Target: Ribosomal RNA small subunit methyltransferase G, from Actinomycetota (the sequence may be one domain of it).

Target sequence: MTSIRDPDEARRVHLDQSLVALEVVRRFSGPIIDVGSGGGAPGIPLAAALPDRQVTLLEANGRKCAFLREAAAEFPNVTVAQGRAEEQETDRFGVAVAKALAQPPVAAEWCLPLVAPGGAVILYVGPSADVAEASRVSGLLGGGPAEQAPGLVVLPKLERTPSGFPRRPGLAKKRPLA

Starting binder, a minibinder of 78 residues: DEEFKKEIKELRKEFEEVEKKVENFSDEEKKAKGFEALKLIFKAMGIFLNAPEEKNEEKRKKYIKKLKKILKKLKKYL

Predicted starting complex, target first:
């Protein structure tokens, strides 16, 4: 699906990428968090497809949150949370998804602490993504080796988030673990 | 089964064309109708996400009917 025009922060919404994620998301139970949701993809499409799953759209930018609240107004299973990934409770979600958030190692560090053991992080990636770096970061954060699917990297959460994580807000991007 | 897949494929093509037009809305159009169009697009995406795995014939008919209704509404904004 194409994006709605928003000259500041909108991302194109592409149906093919959303279809790939749905099959993987169904493998894991529990509530879903879309980290750095921006224009509402993939979180809102997933909420529409999975009306019995709770979906949180996490976004730090207030203007983007205002946009998300209006875009999601008719989806009763969606909550918009304004905040940073590092400031959220750990080990609470079944699935964390991220699209266009950051390079895979940084996205892994932001997302894995949010997910409870038995869940997963799902990262939308381009064809050149370095899966090995995401896999190494996953191991530091209680996750397992990265699994690949078309356009996705899946990081299973195997253990609770280790002490010392999440690091201070901003540090993951400023000084990535890989 | 083949007829269902064919209809879904044709509807996806029509939605892609509508999405491109919505993407190109002027600032005036965005303020007037952009969020309503976006909500309809998200609803259609949810159906498109579920359609490939659906085997129940009555649910398949419901998906097609819903998609056609959404497309009709979206075209009114164009």
């Amino acid at each position: 699906m194409t994006s709605i025009r928003d000259p500041d922060e909108a991302r194109r919404v592409h149906l093919d990428q959303s279809l790939v994620a749905l099959e993987v998301v169904r493998r894991f139970s529990g509530p879903i968090i879309d980290v750095g949701s921006g224009g509402g993809a993939p979180g809102i499409p997933l909420a529409a497809a999975l009306p019995d799953r709770q979906v949180t759209l996490l976004e730090a930018n207030g203007r983007k949150c205002a946009f998300l609240r209006e875009a999601a107004a008719e989806f009763p299973n969606v909550t918009v949370a304004q905040g940073r990934a590092e400031e959220q409770e750990t080990d609470r979600f079944g699935v964390a998804v991220a699209k266009a958030l950051a390079q895979p190692p940084v996205a892994a560090e932001w997302c894995l602490p949010l997910v409870a053991p038995g869940g997963a992080v799902i990262l939308y990636v381009g064809p050149s993504a370095d899966v090995a770096e995401a896999s190494r970061v996953s191991g530091l954060l209680g996750g397992g080796p990265a699994e690949q699917a078309p356009g996705l990297v899946v990081l299973p959460k195997l253990e609770r988030t280790p002490s010392g994580f999440p690091r201070r807000p901003g540090l993951a991007k400023k000084r990535p673990l890989a | 089964d083949e007829e269902f897949k064919k209809e879904i494929k044709e509807l996806r093509k029509e939605f892609e064309e509508v999405e491109k037009k919505v993407e190109n809305f002027s600032d005036e159009e965005k303020k007037a109708k952009g969020f309503e169009a976006l909500k309809l697009i998200f609803k259609a995406m949810g159906i498109f996400l579920n359609a490939p795995e659906e085997k129940n014939e009555e649910k398949r008919k419901k998906y097609i009917k819903k998609l056609k209704k959404i497309l009709k509404k979206l075209k009114k904004y164009l």

Every structure and every binding effect described here was computed, not measured in a laboratory.

## Round 1: positions 23 and 39

The first round combined p.Glu23Lys, on the binder's first helix, with p.Lys39Ala, on its third. The pair ranked level with the starting design, which remained the current lead. One mutation reversed a charge and the other removed one, but neither the starting design nor the variant settled into a reliable modelled pose. No contact could therefore be assigned to either residue, and the result says little about the chemistry at these positions.

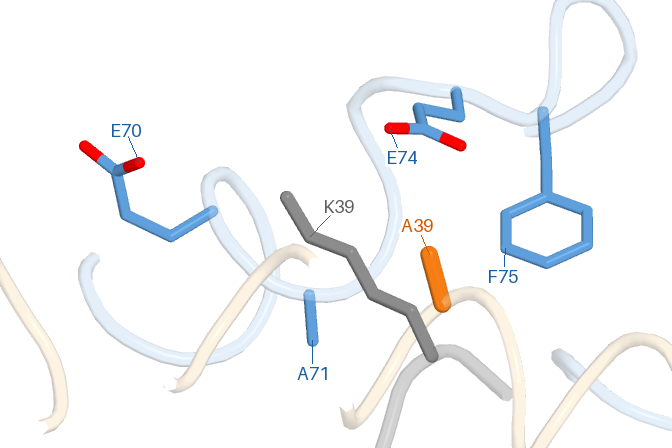
Close-up of p.Lys39Ala, with the old side chain in gray, the new one in orange and target residues Glu70, Ala71, Glu74 and Phe75 in blue. Each close-up shows one of several predicted models, with close polar atoms joined by dashes; only those that persist from model to model count as bonds in the text.

## Round 2: positions 19 and 41

p.Glu19Asp, on helix 1, was paired with p.Ile41Leu, on helix 3. The two together were predicted to be harmless, with no real shift in rank, and the lead was unchanged. Both swaps were conservative: the first kept an acid but shortened it, and the second exchanged one branched nonpolar side chain for another. With no dependable pose on either side of the comparison, the contacts could not explain the tie.

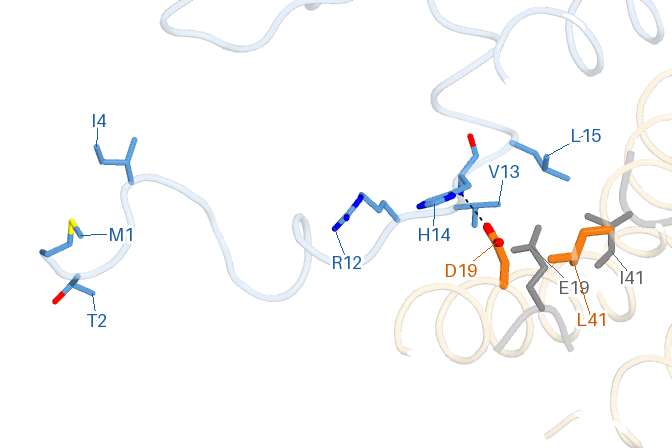
Close-up of p.Glu19Asp and p.Ile41Leu, with target residues including Arg12, Val13 and Leu15.

## Round 3: position 49

p.Leu49Phe placed a larger, aromatic side chain on helix 3. It ranked about the same as the current lead and was not carried forward. Both residues are nonpolar, so the character of the position was kept while its size grew. Again the models offered no settled placement for either version, which leaves open whether an aromatic ring would suit this site in a well-defined complex.

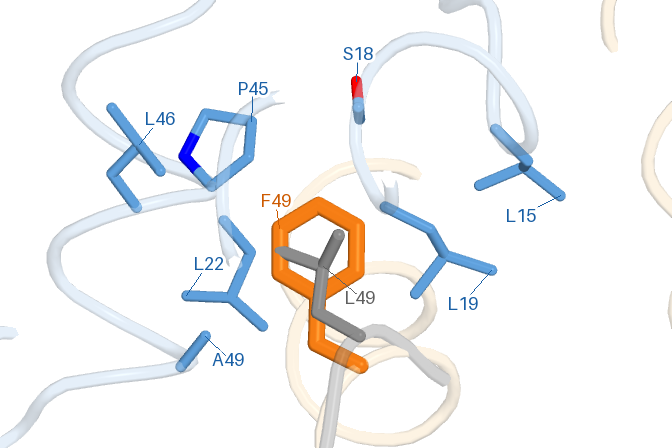
Close-up of p.Leu49Phe, with target residues including Leu19, Leu22, Pro45 and Ala49.

## Round 4: position 39

p.Lys39Arg kept the positive charge on helix 3 but changed the group that carries it. Computed binding went up, and the arginine was carried forward into a new lead. Lys39 had no assignable contacts. Arg39 was modelled in a salt bridge with the target's Glu70, with a hydrogen bond to that residue's backbone, and it also lay against Ala71 and Glu74. A positive side chain plausibly suits this acidic patch. Since lysine is positive too, however, charge alone does not explain the gain.

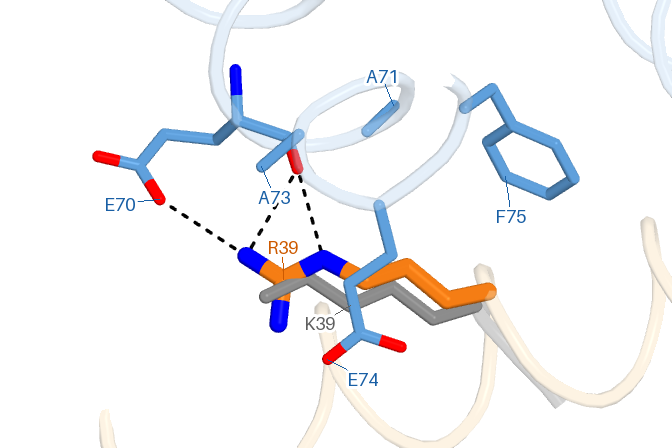
Close-up of p.Lys39Arg, with target residues including Glu70, Ala71, Glu74 and Phe75.

## Round 5: position 46

p.Gly46Ala added a single methyl group to helix 3. The variant ranked lower than the current lead, so Gly46 stayed. In the lead, this glycine sat close to the target's Pro45, Ala48 and Ala49, touching them only lightly. With alanine there, the reliable pose was lost. A likely reason is size: where the binder's helix runs this near the target, there may be no room for even a small side chain.

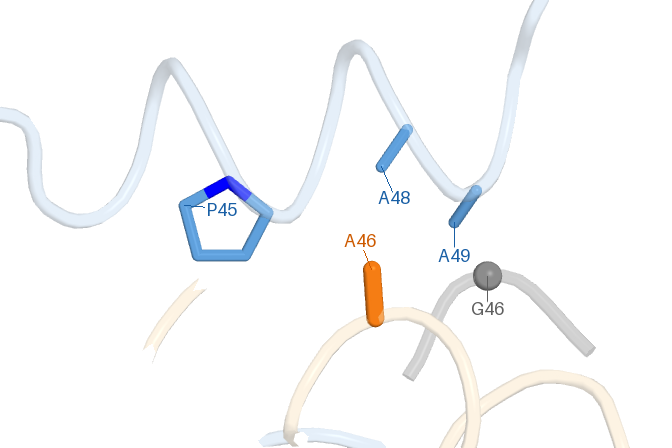
Close-up of p.Gly46Ala, with target residues Pro45, Ala48 and Ala49.

## Round 6: positions 42 and 43

p.Phe42Val and p.Lys43Leu changed two neighbors on helix 3. Together they were predicted to impair binding severely, and neither was kept. Phe42 had been lying against the target's Gly40, Ile44, Pro45 and Phe75, while Lys43 made only slight contact with Phe75. The variant had no dependable pose. Valine is much smaller than phenylalanine and may have left that nonpolar surface poorly covered, but this round could not separate its effect from that of Leu43.

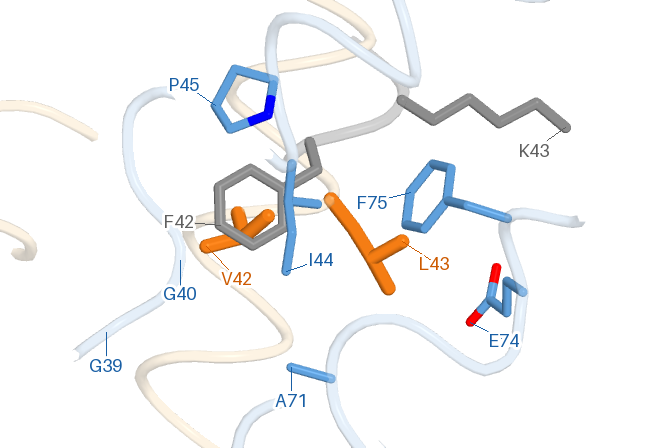
Close-up of p.Phe42Val and p.Lys43Leu, with target residues including Gly40, Ile44, Pro45 and Phe75.

## Round 7: positions 35 and 53

This round joined p.Phe35Tyr and p.Glu53Asp, near opposite ends of helix 3. Computed binding went down, and the lead stood. Phe35 had rested on the target's Phe67 and Glu70. Glu53 had formed a salt bridge with the target's Arg26, although it also sat near the like-charged Glu23 of the target. Neither set of contacts could be confirmed in the variant. Aspartate keeps the charge on a shorter side chain, which may reach Arg26 less well, but the tyrosine could equally have been responsible.

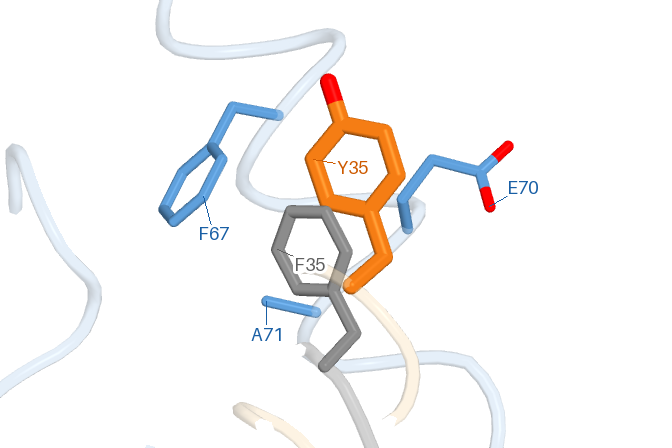
Close-up of p.Phe35Tyr, with target residues Phe67, Glu70 and Ala71.

## Round 8: positions 39 and 46

p.Arg39Asn was combined with p.Gly46Ala, the latter already seen alone in Round 5. The double variant ranked lower, and both original residues were retained. Arg39 had supplied the salt bridge and backbone hydrogen bond at the target's Glu70, and Gly46 the close approach to Pro45, Ala48 and Ala49. No reliable pose survived the change. Asparagine is polar but uncharged, so it could not replace the salt bridge. Because Gly46Ala was unfavorable by itself, though, the share due to position 39 remained unknown.

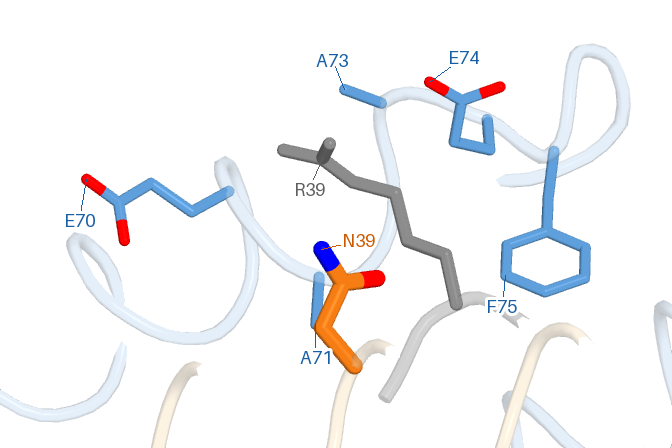
Close-up of p.Arg39Asn, with target residues including Glu70, Ala71, Glu74 and Phe75.

## Round 9: position 39

p.Arg39Tyr put an aromatic, uncharged side chain in place of the arginine. It was predicted to be strongly harmful, and Arg39 stayed in the lead. This time the position was tested alone, so the drop belongs to this substitution. The arginine's contacts with Glu70, Ala71 and Glu74 of the target had no confident counterpart in the variant. The most economical inference is that tyrosine, lacking a positive charge, was a poor partner for the acidic side chains there.

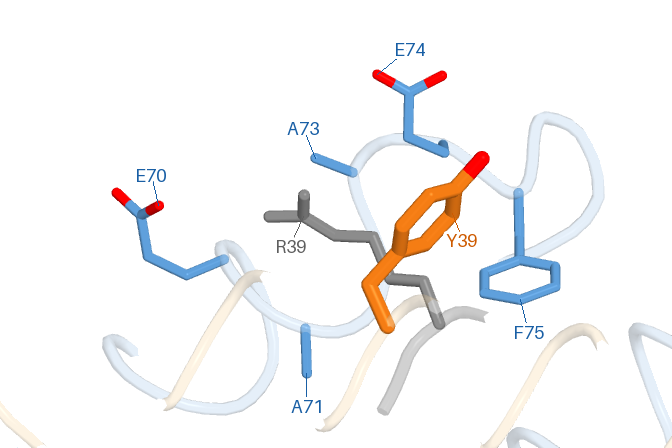
Close-up of p.Arg39Tyr, with target residues including Glu70, Ala71, Glu74 and Phe75.

## Round 10: position 42

p.Phe42Leu replaced the aromatic ring with a smaller nonpolar side chain. The variant ranked far lower than the current lead and was set aside. Phe42 had covered the target's Gly40, Ile44, Pro45 and Phe75, and the modelled complex became unreliable without it. Leucine is also nonpolar, so greasiness alone was evidently not enough in the predictions. The larger, flat ring of phenylalanine probably fills this site better.

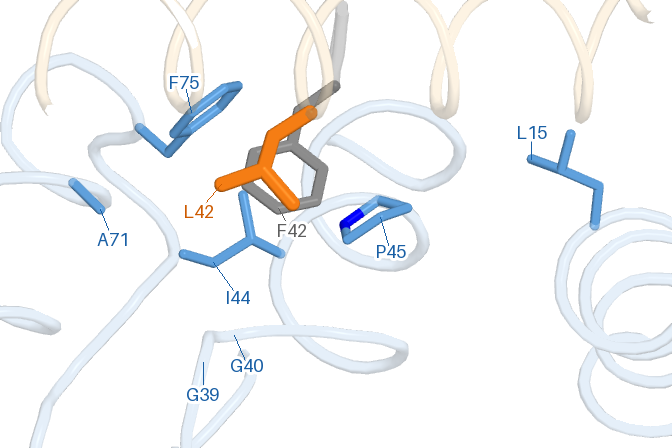
Close-up of p.Phe42Leu, with target residues including Gly40, Ile44, Pro45 and Phe75.

## Round 11: position 46

p.Gly46Tyr introduced one of the largest side chains at the glycine of helix 3. Binding was predicted to be much weaker, and the glycine was kept. Gly46 had only light contact with Pro45, Ala48 and Ala49 of the target, but that contact marks how near the two surfaces come. Tyrosine had no trustworthy placement. Crowding is the natural inference, in line with the setback from the far smaller alanine.

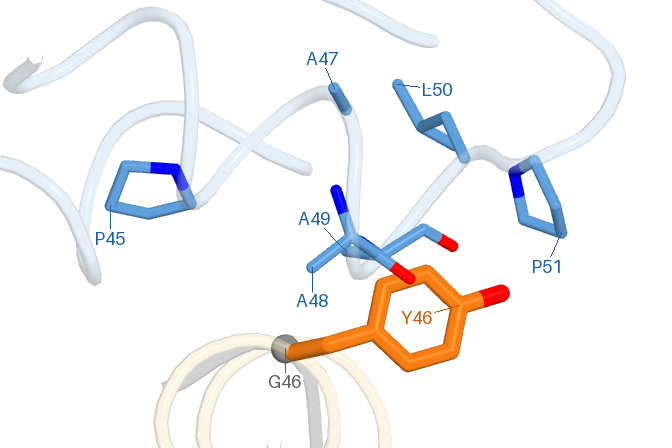
Close-up of p.Gly46Tyr, with the variant laid onto the earlier design's pose beside target residues including Pro45, Ala48 and Ala49.

## Round 12: positions 42 and 53

p.Phe42Leu returned, now alongside p.Glu53Trp. The pair ranked lower than the current lead, and neither mutation was carried forward. The contacts at stake were Phe42's cover over Gly40, Ile44, Pro45 and Phe75 and Glu53's salt bridge with the target's Arg26; neither could be placed reliably afterward. Tryptophan cannot form that salt bridge, as it has no negative charge. Since Phe42Leu was already harmful in the predictions by itself, this round does not show what Trp53 contributed.

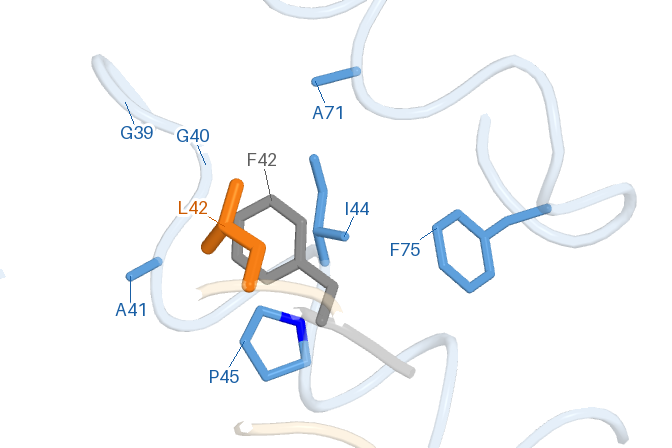
Close-up of p.Phe42Leu, with target residues including Gly40, Ile44, Pro45 and Phe75.

## Round 13: position 52

p.Pro52Met replaced a proline on helix 3 with a flexible nonpolar side chain. It was predicted to improve binding, and Met52 joined the lead. Pro52 had made no steady contact with the target, whereas Met52 lay against Leu19. Next to it, Glu53 gained contact with the target's Leu22, while Met45 lost its contact with Leu15. The new nonpolar pairing with Leu19 is a reasonable explanation for the gain.

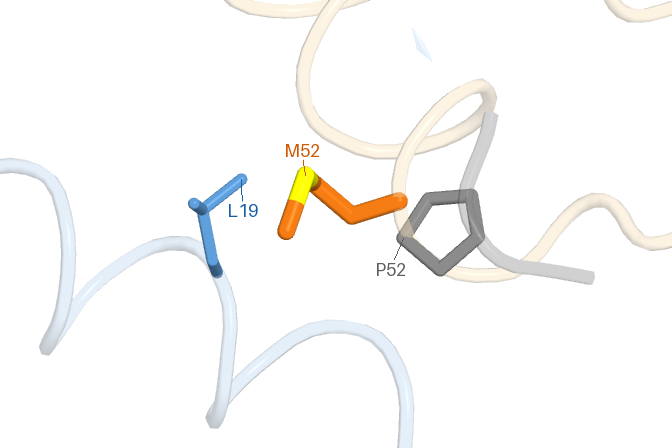
Close-up of p.Pro52Met, with target residue Leu19.

## Round 14: positions 12 and 46

p.Arg12Met, on helix 1, accompanied p.Gly46Val, on helix 3. Computed binding fell sharply, and the lead was unchanged. Arg12 had only brushed the target's Leu15, and Gly46 had its usual light contact with Pro45, Ala48 and Ala49. The variant gave no settled pose. Valine's bulk beside those residues is the likelier problem, given the other substitutions at Gly46, but the loss of Arg12's charge was not tested separately.

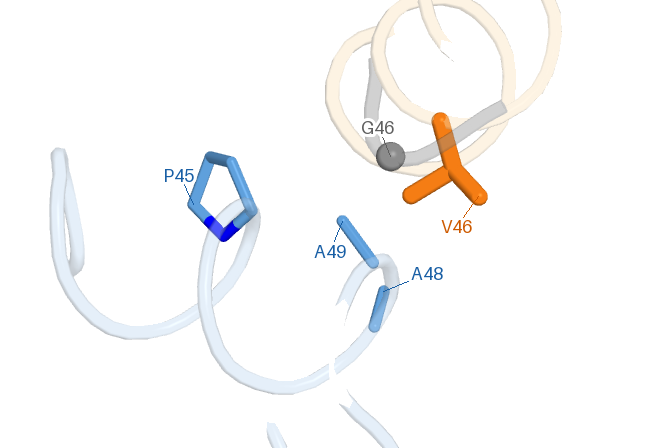
Close-up of p.Gly46Val, with target residues Pro45, Ala48 and Ala49.

## Round 15: positions 38 and 49

p.Leu38Ala and p.Leu49Tyr altered two nonpolar positions on helix 3. The combination was predicted to be very harmful, so both leucines remained. Leu38 had lain against the target's Phe67, and Leu49 had sat among Ser18, Leu19, Pro45 and Ala49. Neither replacement kept a dependable position. Alanine offers less nonpolar surface, and tyrosine brings a polar hydroxyl into a largely nonpolar setting. Either could have contributed, and the round does not divide the blame.

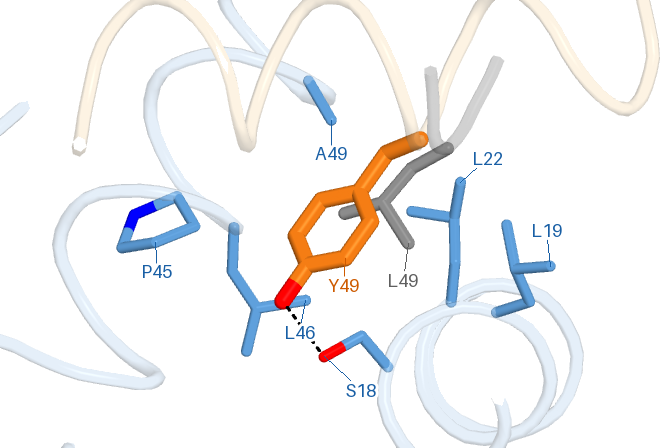
Close-up of p.Leu49Tyr, with target residues including Ser18, Leu19, Pro45 and Ala49.

## Round 16: positions 30 and 45

p.Lys30Trp, on helix 2, came together with p.Met45Ser, on helix 3. The pair ranked higher, and both mutations entered the lead. Lys30 had no steady contact with the target, while Trp30 reached Phe67, if only lightly. Ser45 kept the contact with the target's Pro45 that Met45 had made. Glu53 also gained contact with the target's Glu23. An aromatic residue near Phe67 makes chemical sense, but the improvement cannot be assigned to either mutation.

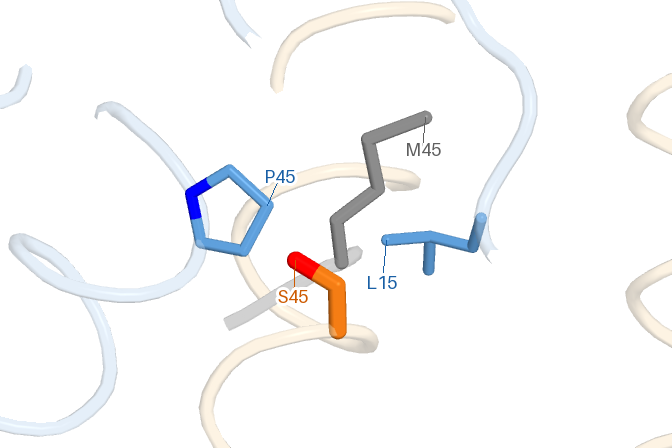
Close-up of p.Met45Ser, with target residues Leu15 and Pro45.

## Round 17: positions 35 and 53

p.Phe35Met was paired with p.Glu53Ala. This variant ranked lower, leaving the lead as it was. Met35 kept Phe35's contacts with Phe67, Glu70 and Ala71 of the target. The clearer change was at position 53, where alanine gave up the salt bridge with Arg26 and the hydrogen bond to the backbone of the target's Glu23, keeping only a faint touch on Arg26. Arg39's salt bridge with Glu70 was also lost, while Arg12 gained one with Asp16. Loss of Glu53's charge may explain much of the decline, though Met35 was not tested alone.

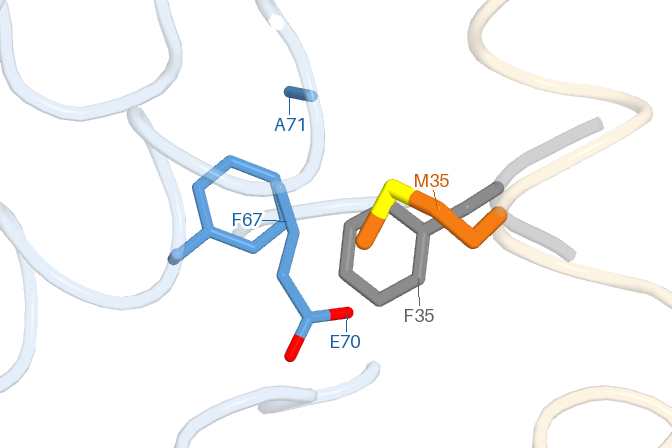
Close-up of p.Phe35Met, with target residues Phe67, Glu70 and Ala71.

## Round 18: positions 19 and 45

p.Glu19His, on helix 1, was joined by p.Ser45Ala, on helix 3. Together they were predicted to be helpful, and both were carried forward. Glu19 had made no steady contact, whereas His19 lay against the target's Val13 and Leu15 and formed a hydrogen bond to the backbone of Val13. Ala45 kept contact with Pro45 and added Leu15, a nonpolar match. Elsewhere, the binder's Glu23 met the target's Arg12, and Asp27 formed a salt bridge with Arg11. The separate contributions remain unresolved.

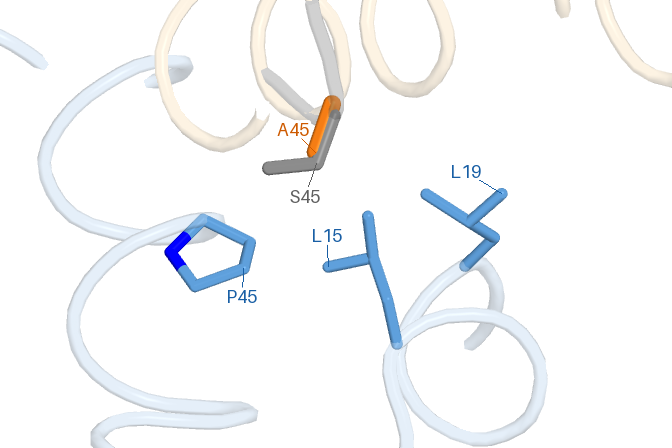
Close-up of p.Ser45Ala, with target residues Leu15, Leu19 and Pro45.

## The final design

The lead after Round 18 was the best design overall and ranked far above the start. Relative to that start it carried p.Glu19His, p.Lys30Trp, p.Lys39Arg, p.Met45Ala and p.Pro52Met, and its modelled interface was well defined.

Final sequence: DEEFKKEIKELRKEFEEVHKKVENFSDEEWKAKGFEALRLIFKAAGIFLNAMEEKNEEKRKKYIKKLKKILKKLKKYL

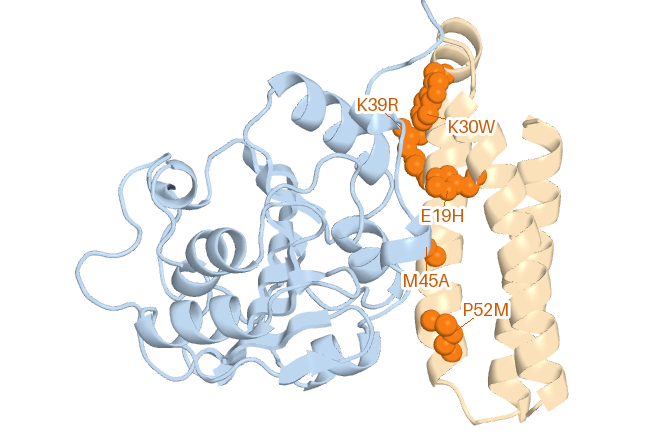
The whole final complex, with the target in pale blue, the binder in pale orange and the side chains that differ from the start shown as orange spheres.

## What this target wants from a binder

The predictions favor a third helix that carries most of the interface. Position 42 should hold phenylalanine over the target's Gly40, Ile44, Pro45 and Phe75; leucine alone was far worse. Position 46 should stay glycine, because alanine and tyrosine each did harm alone, and valine did poorly in combination. Position 39 favors arginine facing Glu70 and Glu74, not tyrosine, and probably not asparagine.

Nonpolar side chains appear suited to positions 35, 38 and 49, although their replacements were tested in pairs or before a reliable pose existed. Methionine at 52 is favored for its contact with Leu19. A small residue at 45 fits beside Leu15 and Pro45, but its benefit was never isolated. Glutamate at 53 looks worth keeping for Arg26, with the caution that every change there came with another mutation.

On the first two helices, His19 and Trp30 belong to improved designs, without separate proof of their value. Acidic residues at 23 and 27 face the target's Arg12 and Arg11 and seem sensible to retain. Above all, the predictions advise against adding bulk at 46, shrinking the ring at 42 or giving up the positive charge at 39.